# Editing a minibinder against an archease domain-containing protein

The target was an archease domain-containing protein from Candidatus Marsarchaeota group 2.

Target sequence: MCTLIDLTLARLVPRVVEAYIDRNRITLRRAACRGAKDLSSGDGSVRRLRVMPFRYLEDVAIADLAFEAESESLEGLFEDAAMALFEAMANTATLRAAGKRRIVVRADTVEDLLYKFLSEVVYLKDAEALLFKNVDVAITVNGGYTLVGEGEYDVVDPSRQELRMDVKAVTYHMFRVEKRDGSWVCTVVVDV

Starting binder sequence: DWEELYRRMRPYFPPDEAAHAERVLELLPERGGDEAAMKRVLRTFALRVSGPNAEKLRRILEAA

The two are predicted to dock like this:
């Protein structure tokens, strides 16, 4: 009974991620759609804005998917961003808990840490056919950042799973991690 | 051998999927990937192919 998502590219990405994140108990505020707002003009000056009235996501359309996540903790932000990526790949409600997989990444910055972490998820999907249902993240700081994640996964099986987009890569396009009003916020764009 | 398997499968991948698979296969040796890991990548990518080419890929993989 899951509603099929009607893909108008300009409006789909934030609403798709927001809806699926909420069902999986990931915290996103309505302000988490700031990434989508930043991709559109929105100021209301119609004739002057015909040069740049707003940015459709379909300018980078079928090849790109963008999401924004927000959490009170850095580890929670990483878990929320990962969940957005998992839901983009598959309806996680259709995945079984076939096993657990540990992910370890290191980086000098929070942004590179998130980039590497999400890129590892994509790699595991490509190399080992793993689709994650969830992940628990621990981040330690010792001269840099070390992330240890552990997530439950299923193995790709299109006969029983609802597969969505084939995410090909995480990009640095519009990639941000920042702390704002006591919360962590990120924007991520992936190739699909 | 995985290289021969891929040579037989390659005509049945869409070009962008073939390029994507090749990028992953290039990364595997740096990650300690062996012959079995290479074949696993090929099986994984074949799962995404649809239509008549999917059947041809399945037959090639079953014969290997």
């Amino acid at each position: 009974m899951c509603t099929l998502i009607d893909l108008t590219l300009a409006r789909l990405v934030p609403r798709v991620v927001e809806a699926y994140i909420d069902r999986n108990r990931i915290t996103l505020r309505r302000a988490a759609c700031r990434g989508a707002k930043d991709l559109s003009s929105g100021d209301g000056s119609v004739r002057r804005l015909r040069v740049m009235p707003f940015r459709y996501l379909e300018d980078v359309a079928i090849a790109d998917l963008a999401f924004e996540a927000e959490s009170e903790s850095l580890e929670g932000l990483f878990e929320d961003a990962a969940m957005a990526l998992f839901e983009a790949m598959a309806n996680t409600a259709t995945l079984r808990a076939a096993g657990k997989r540990r992910i370890v990444v290191r980086a000098d910055t929070v942004e590179d840490l998130l980039y590497k972490f999400l890129s590892e998820v994509v790699y595991l999907k490509d190399a080992e056919a793993l689709l994650f249902k969830n992940v628990d993240v621990a981040i330690t700081v010792n001269g840099g950042y070390t992330l240890v994640g552990e997530g439950e996964y299923d193995v790709v099986d299109p006969s029983r799973q609802e597969l969505r987009m084939d995410v090909k890569a995480v990009t640095y396009h519009m990639f941000r991690v920042e702390k704002r009003d006591g919360s962590w916020v990120c924007t991520v764009v992936v190739d699909v | 051998d995985w290289e021969e398997l891929y040579r037989r499968m390659r005509p049945y991948f869409p070009p962008d999927e073939a390029a994507h698979a090749e990028r992953v296969l290039e990364l595997l040796p740096e990650r300690g990937g062996d012959e079995a890991a290479m074949k696993r990548v090929l099986r994984t990518f074949a799962l995404r192919v649809s239509g008549p080419n999917a059947e041809k890929l399945r037959r090639i993989l079953e014969a290997a």

All structures and binding outcomes described here were predicted by computer, not measured.

## Mutant 1: L27V/V41I/R48L

L27V/V41I/R48L greatly reduced predicted binding relative to the starting design. In binder helix 3, Arg48 had formed a salt bridge with target Asp166, whereas the uncharged leucine only grazed that residue and its neighbors. In helix 2, shortening Leu27 to valine removed a contact with target Tyr123. Binder Ile41 met target Ala127 just as valine had. The two lost interactions were the likeliest causes, though their effects could not be separated. The starting design remained the current lead.

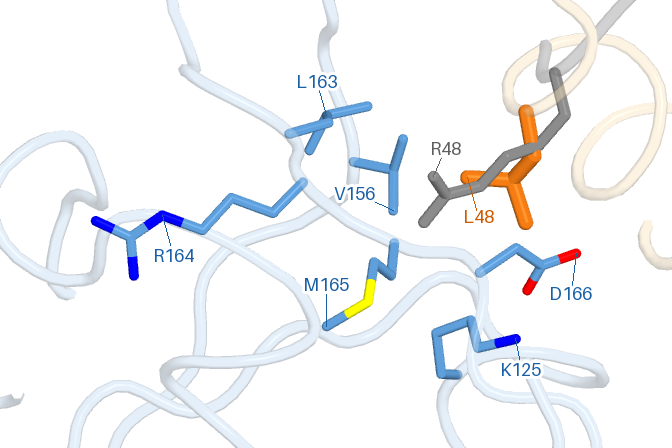
R48L is shown with the old side chain in gray, the new one in orange, and target Lys125, Val156, Leu163, Arg164, Met165 and Asp166 in blue. Here and below, any dashes link polar atoms that lie close in one sampled model; the text counts only contacts that most of the models share.

## Mutant 2: R40K/R48K

Predicted binding improved with R40K/R48K. Both helix 3 edits conserved positive charge but exchanged a broad guanidinium group for a compact amine. Binder Lys48 kept the salt bridge to target Asp166 and added one to Asp126, despite lying near the target's positive Lys125. Binder Lys40 rested against target Glu128, which arginine had only brushed, and binder Leu28 gained contact with target Tyr123. Lysine may have fitted better between the aspartates, although neither edit was tested alone. Both were carried forward in the current lead.

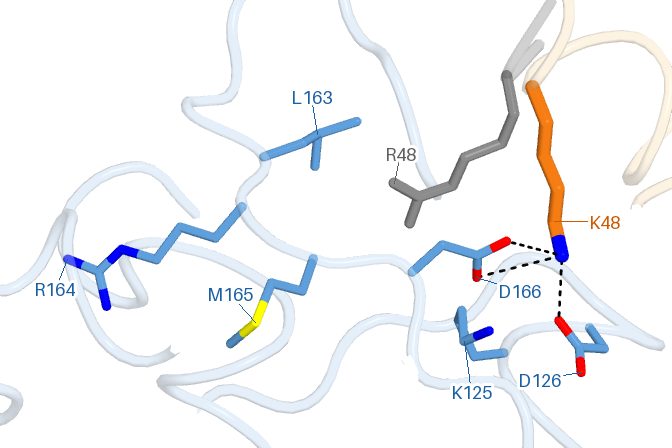
R48K is shown with target Lys125, Asp126, Leu163, Arg164, Met165 and Asp166.

## Mutant 3: L27E/T44I/L47M

The combination L27E/T44I/L47M improved predicted binding. In binder helix 3, Thr44 had touched target Asp126 and Ala129; the larger, nonpolar isoleucine lay across Ala127, Glu128 and Ala129, where a target helix gave way to a loop. Binder Glu27 preserved the contact with target Tyr123, while Met47 touched target Val156 more lightly than leucine had. Elsewhere, binder His20 gained packing against target Asp126, and binder Val24 lost it with target Ala127.

Better coverage of the target alanines was a plausible source of the gain, but no edit was isolated. All three entered the current lead.

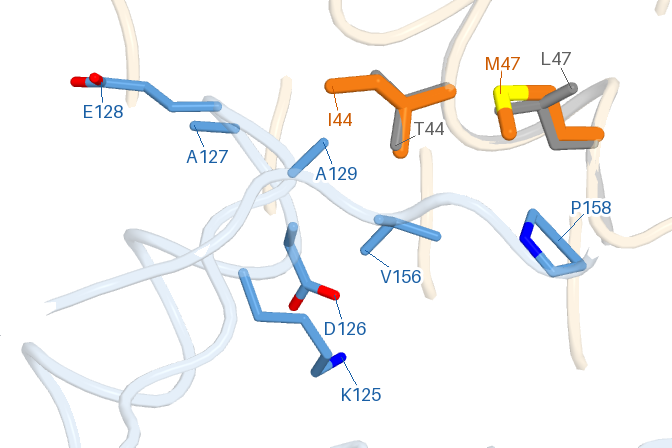
T44I and L47M are shown with target Lys125, Asp126, Ala127, Glu128, Ala129, Val156 and Pro158, the old binder superimposed on the new pose.

## Mutant 4: E17Y/R31W

With E17Y/R31W, both in binder helix 2, predicted binding was sharply reduced. Binder Glu17 had sat near the like charge of target Asp166, and binder Arg31 had paired with target Glu120 while leaning on Tyr123. The mutant could not be placed reliably on the target, so its contacts were unknown. Tryptophan cannot form a salt bridge, and that loss may have outweighed any relief of repulsion at position 17. Neither edit was kept.

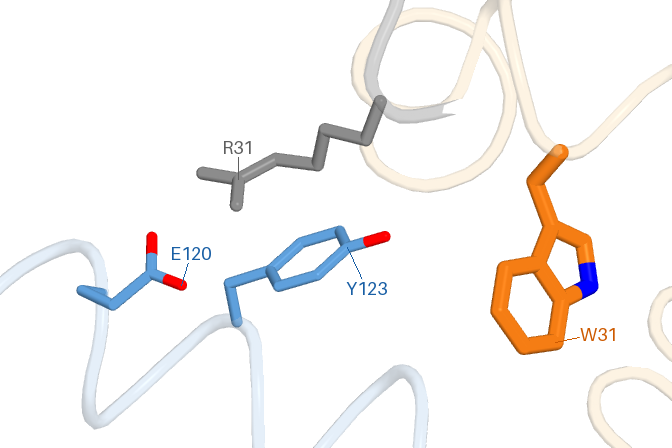
R31W is shown with target Glu120 and Tyr123, the mutant overlaid on the earlier design's pose.

## Mutant 5: H20Q/V24F/F45N

H20Q/V24F/F45N reduced predicted binding by a wide margin. Binder His20 and Val24 in helix 2 and Phe45 in helix 3 had all converged on target Asp126, with the histidine forming a hydrogen bond to it and also touching target Lys168. No dependable model of the new complex emerged. Adding bulk at position 24 while removing both rings probably disrupted the fit around the aspartate, and the current lead was retained.

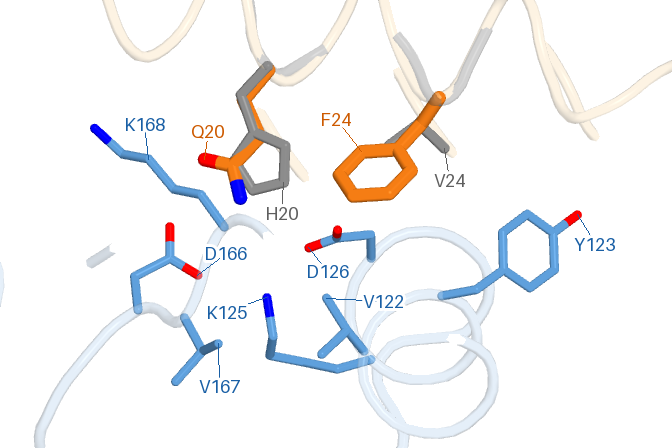
H20Q and V24F are overlaid on the earlier design's pose, with target Val122, Tyr123, Lys125, Asp126, Asp166, Val167 and Lys168.

## Mutant 6: L28H

The single helix 2 edit L28H greatly reduced predicted binding. Binder Leu28 had only skimmed target Tyr123 in the current lead. Histidine pressed against that tyrosine and hydrogen-bonded to it, and binder Pro29 also came into contact with it. However, binder Arg31 lost its salt bridge to target Glu120, and binder His20 and Glu27 lost their packing against target Asp126 and Tyr123, respectively. The new hydrogen bond apparently came at the expense of more valuable interactions, and Leu28 stayed.

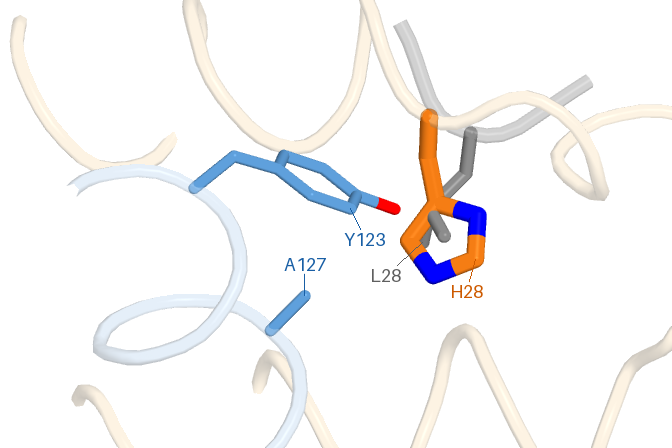
L28H is shown beside target Tyr123 and Ala127.

## Mutant 7: E27A/R31V

Predicted binding was much reduced by E27A/R31V. In binder helix 2, the long side chains of Glu27 and Arg31 had both lain against target Tyr123, and the arginine had also paired with target Glu120. The mutant's position on the target was uncertain. Alanine and valine were probably too short to cover the tyrosine in the same way, and neither could supply a charge. The edits were discarded.

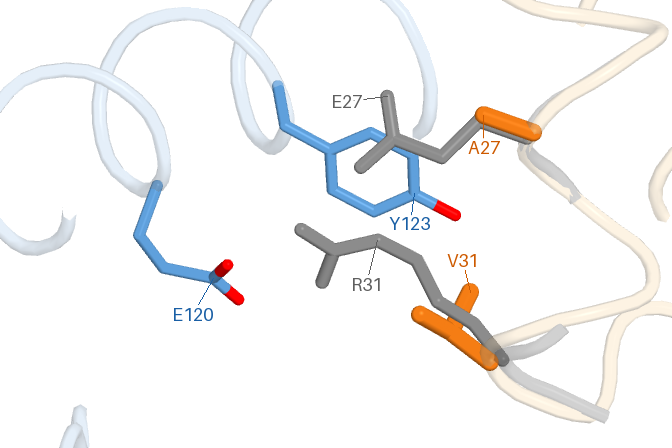
E27A and R31V are overlaid on the earlier design's pose, with target Glu120 and Tyr123.

## Mutant 8: D16S/K48R

D16S/K48R strongly reduced predicted binding. Asp16 in binder helix 2 had formed a salt bridge with target Lys168, which the neutral serine scarcely reached. Binder Arg48 retained the salt bridges to target Asp126 and Asp166 but lacked lysine's close packing against the latter. The missing charge pair, a poorer fit of arginine, or both could have been responsible. The current lead kept Asp16 and Lys48.

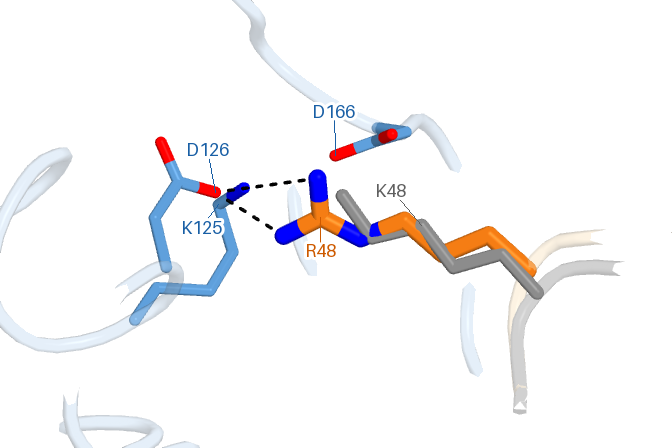
K48R is shown with target Lys125, Asp126 and Asp166.

## Mutant 9: V24F/K40Y

After V24F/K40Y, predicted binding was severely reduced. Binder Val24 had nestled against target Asp126, and binder Lys40 against target Glu128. Without a trustworthy model of the mutant complex, the cause could only be inferred. Phenylalanine may have crowded a space suited to valine, consistent with mutant 5, but V24F was never tested alone and the tyrosine may also have contributed. Neither edit was carried forward.

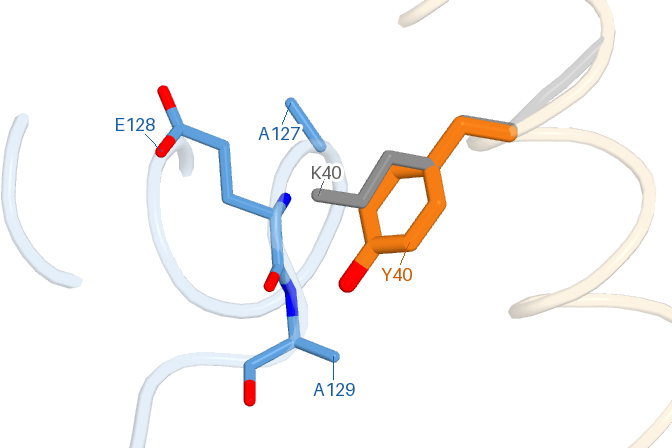
K40Y is overlaid on the earlier design's pose, with target Ala127, Glu128 and Ala129.

## Mutant 10: K48N

K48N alone greatly reduced predicted binding. Binder Lys48 had linked target Asp126 and Asp166 through salt bridges, and with asparagine in its place no convincing bound arrangement was found. The shorter, neutral amide presumably lacked both the reach and the charge to engage the carboxylates. Because nothing else changed, this mutant directly showed the predicted importance of Lys48, which was retained.

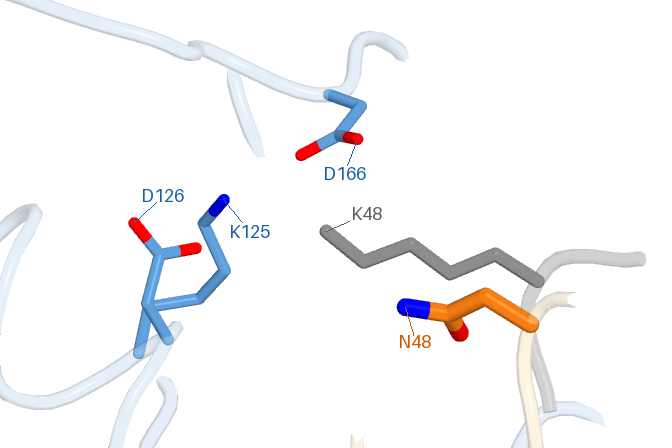
K48N is shown with target Lys125, Asp126 and Asp166.

## Mutant 11: K40L

K40L left predicted binding essentially unchanged. Binder Lys40 had rested on target Glu128, whereas leucine made only glancing contact with target Ala127, and the binder shifted on the target. A positive charge at this helix 3 position therefore seemed dispensable, in contrast to position 48. With no clear gain, the current lead kept its lysine.

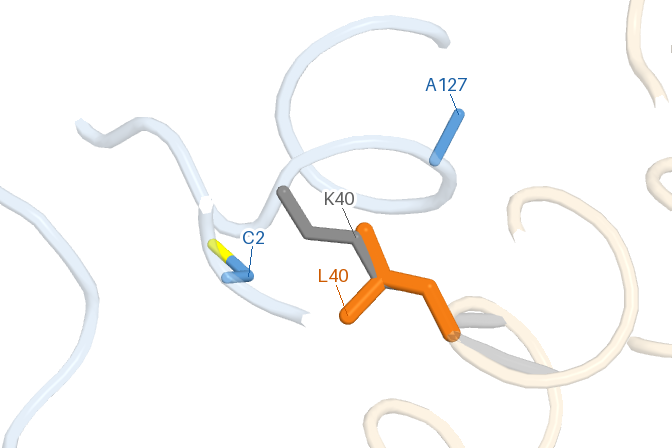
K40L is shown with target Cys2 and Ala127, the old binder superimposed on the new pose.

## Mutant 12: P14S

Predicted binding was improved by P14S, in the binder loop preceding helix 2. Neither proline nor serine made lasting contact with the target, so direct contacts did not explain the gain. Nearby, however, binder Glu17 no longer lay close to the like charge of target Asp166. Freeing the backbone from proline's ring may have let the start of the helix adjust and eased that repulsion. Ser14 became part of the current lead.

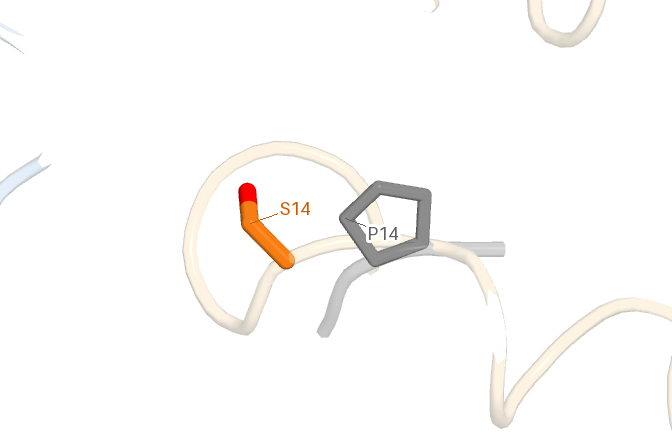
P14S is shown with no target residue near enough to be drawn.

## Mutant 13: L28A/F45Q

The pair L28A/F45Q reduced predicted binding. Binder Ala28 still touched target Tyr123, as leucine had, though with a smaller side chain. In helix 3, the packing of binder Phe45 against target Asp126 gave way to a hydrogen bond from glutamine to that residue's backbone. Both edits removed nonpolar surface, for which the new bond probably did not compensate. The current lead stood.

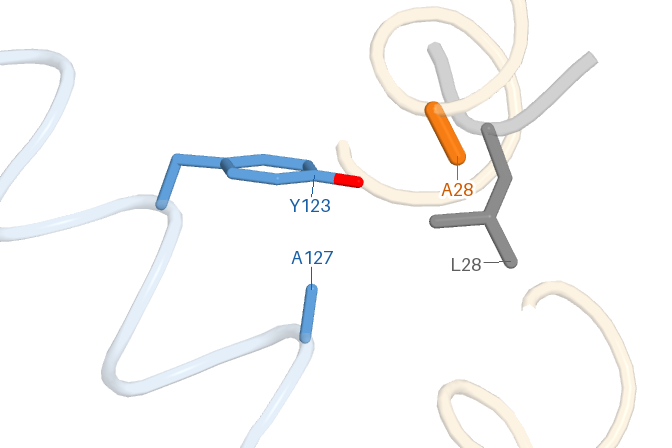
L28A is shown beside target Tyr123 and Ala127.

## Mutant 14: K39R/F45Q

A large reduction in predicted binding followed K39R/F45Q. Position 39 in binder helix 3 had no persistent target contact with either side chain. Binder Gln45 again traded aromatic packing for a hydrogen bond to the backbone of target Asp126, and binder Ile44 lost the contact it had made with that aspartate in the current lead. The shared edit cast suspicion on F45Q, although the contacts did not clearly explain why this mutant fared worse than mutant 13. Both edits were dropped.

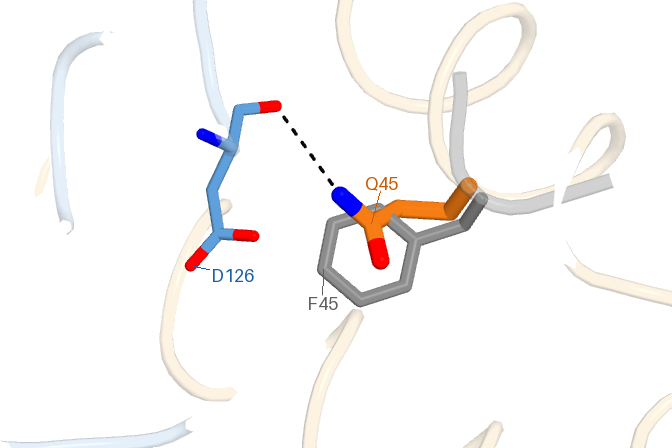
F45Q is shown with target Asp126.

## Mutant 15: R31F/K48L

R31F/K48L drastically reduced predicted binding. Binder Arg31 had formed a salt bridge to target Glu120, and binder Lys48 to target Asp126 and Asp166. The mutant yielded no reliable complex. Its nonpolar replacements probably left those acidic groups without partners, in keeping with the earlier mutants that removed either charge. The current lead was kept.

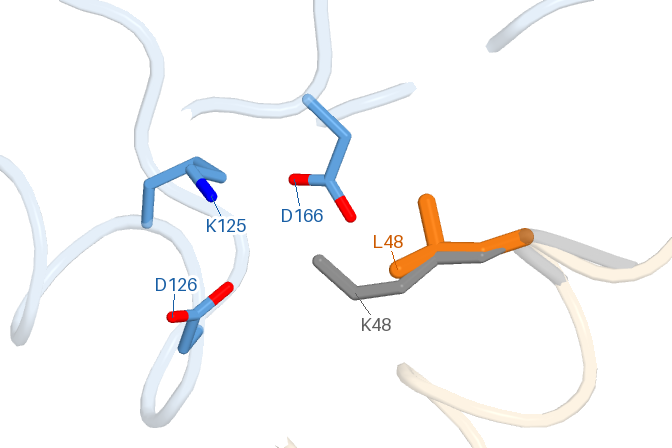
K48L is overlaid on the earlier design's pose, with target Lys125, Asp126 and Asp166.

## Mutant 16: H20Y/F45L/K48R

Predicted binding was heavily reduced with H20Y/F45L/K48R. All three original binder residues had engaged target Asp126: His20 by a hydrogen bond, Phe45 by packing and Lys48 by a salt bridge. The new contacts could not be modelled with confidence. The edits preserved aromatic, nonpolar and basic character, respectively, which suggested that exact shape mattered here, though no single edit could be blamed. None was adopted.

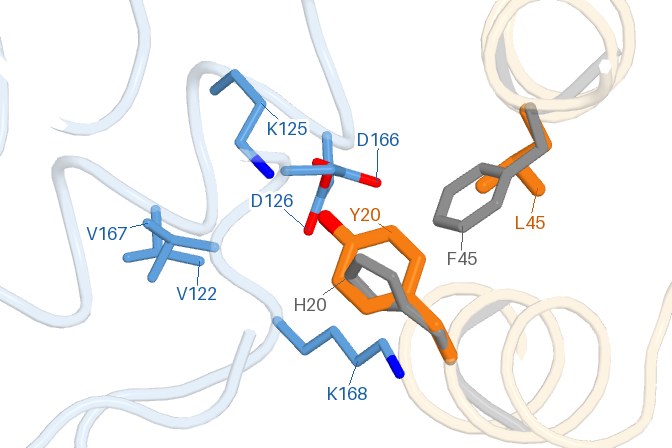
H20Y and F45L are overlaid on the earlier design's pose, with target Val122, Lys125, Asp126, Asp166, Val167 and Lys168.

## Mutant 17: H20D

On its own, H20D greatly reduced predicted binding. His20 in binder helix 2 had hydrogen-bonded to target Asp126 while lying against it and Lys168. The mutant had no well-defined placement. Aspartate would normally be unable to donate that hydrogen bond, and its negative charge was probably repelled by target Asp126 and Asp166 despite the nearby lysine. His20 was retained.

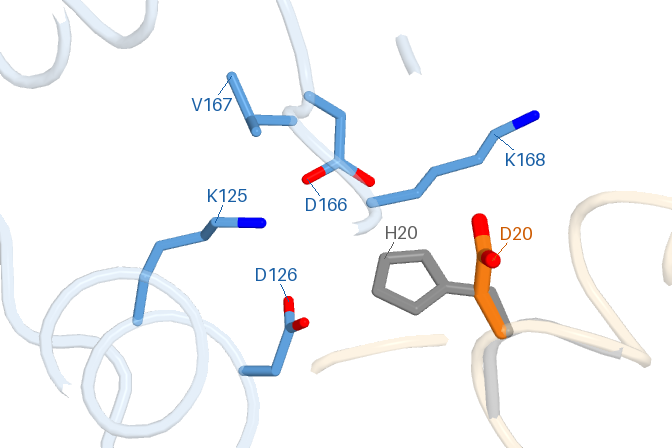
H20D is overlaid on the earlier design's pose, with target Lys125, Asp126, Asp166, Val167 and Lys168.

## The final design and what the target favored

The best design was mutant 12, which carried P14S/L27E/R40K/T44I/L47M/R48K. Its predicted binding was greatly improved over the start, and its interface was modelled with confidence.

Final binder sequence: DWEELYRRMRPYFSPDEAAHAERVLEELPERGGDEAAMKKVLRIFAMKVSGPNAEKLRRILEAA

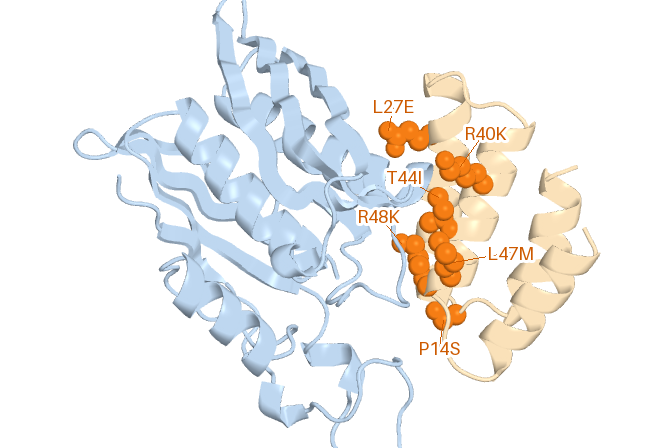
The final complex is shown with the target in pale blue, the binder in pale orange, and side chains that differ from the start as orange spheres.

The predictions favored a binder whose helices 2 and 3 closed around target Asp126. On the binder, this meant a hydrogen-bonding histidine at position 20 and a lysine at 48 that also reached target Asp166, both supported by single edits. Combined edits suggested a compact valine at 24 and a phenylalanine at 45 as well.

Around this center, the favored designs paired binder Arg31 with target Glu120 and binder Asp16 with target Lys168. Binder Glu27, Leu28 and Arg31 covered target Tyr123, while nonpolar Val41 and Ile44 covered the target stretch from Ala127 to Ala129. Binder position 40 accepted lysine or leucine, and serine was preferred to proline at loop position 14.

The predictions argued against neutralizing the binder's salt bridges, placing an acid at position 20, or adding bulk at 24. They also disfavored polar replacements at positions 28 and 45, where mutants gained a hydrogen bond but gave up existing contacts.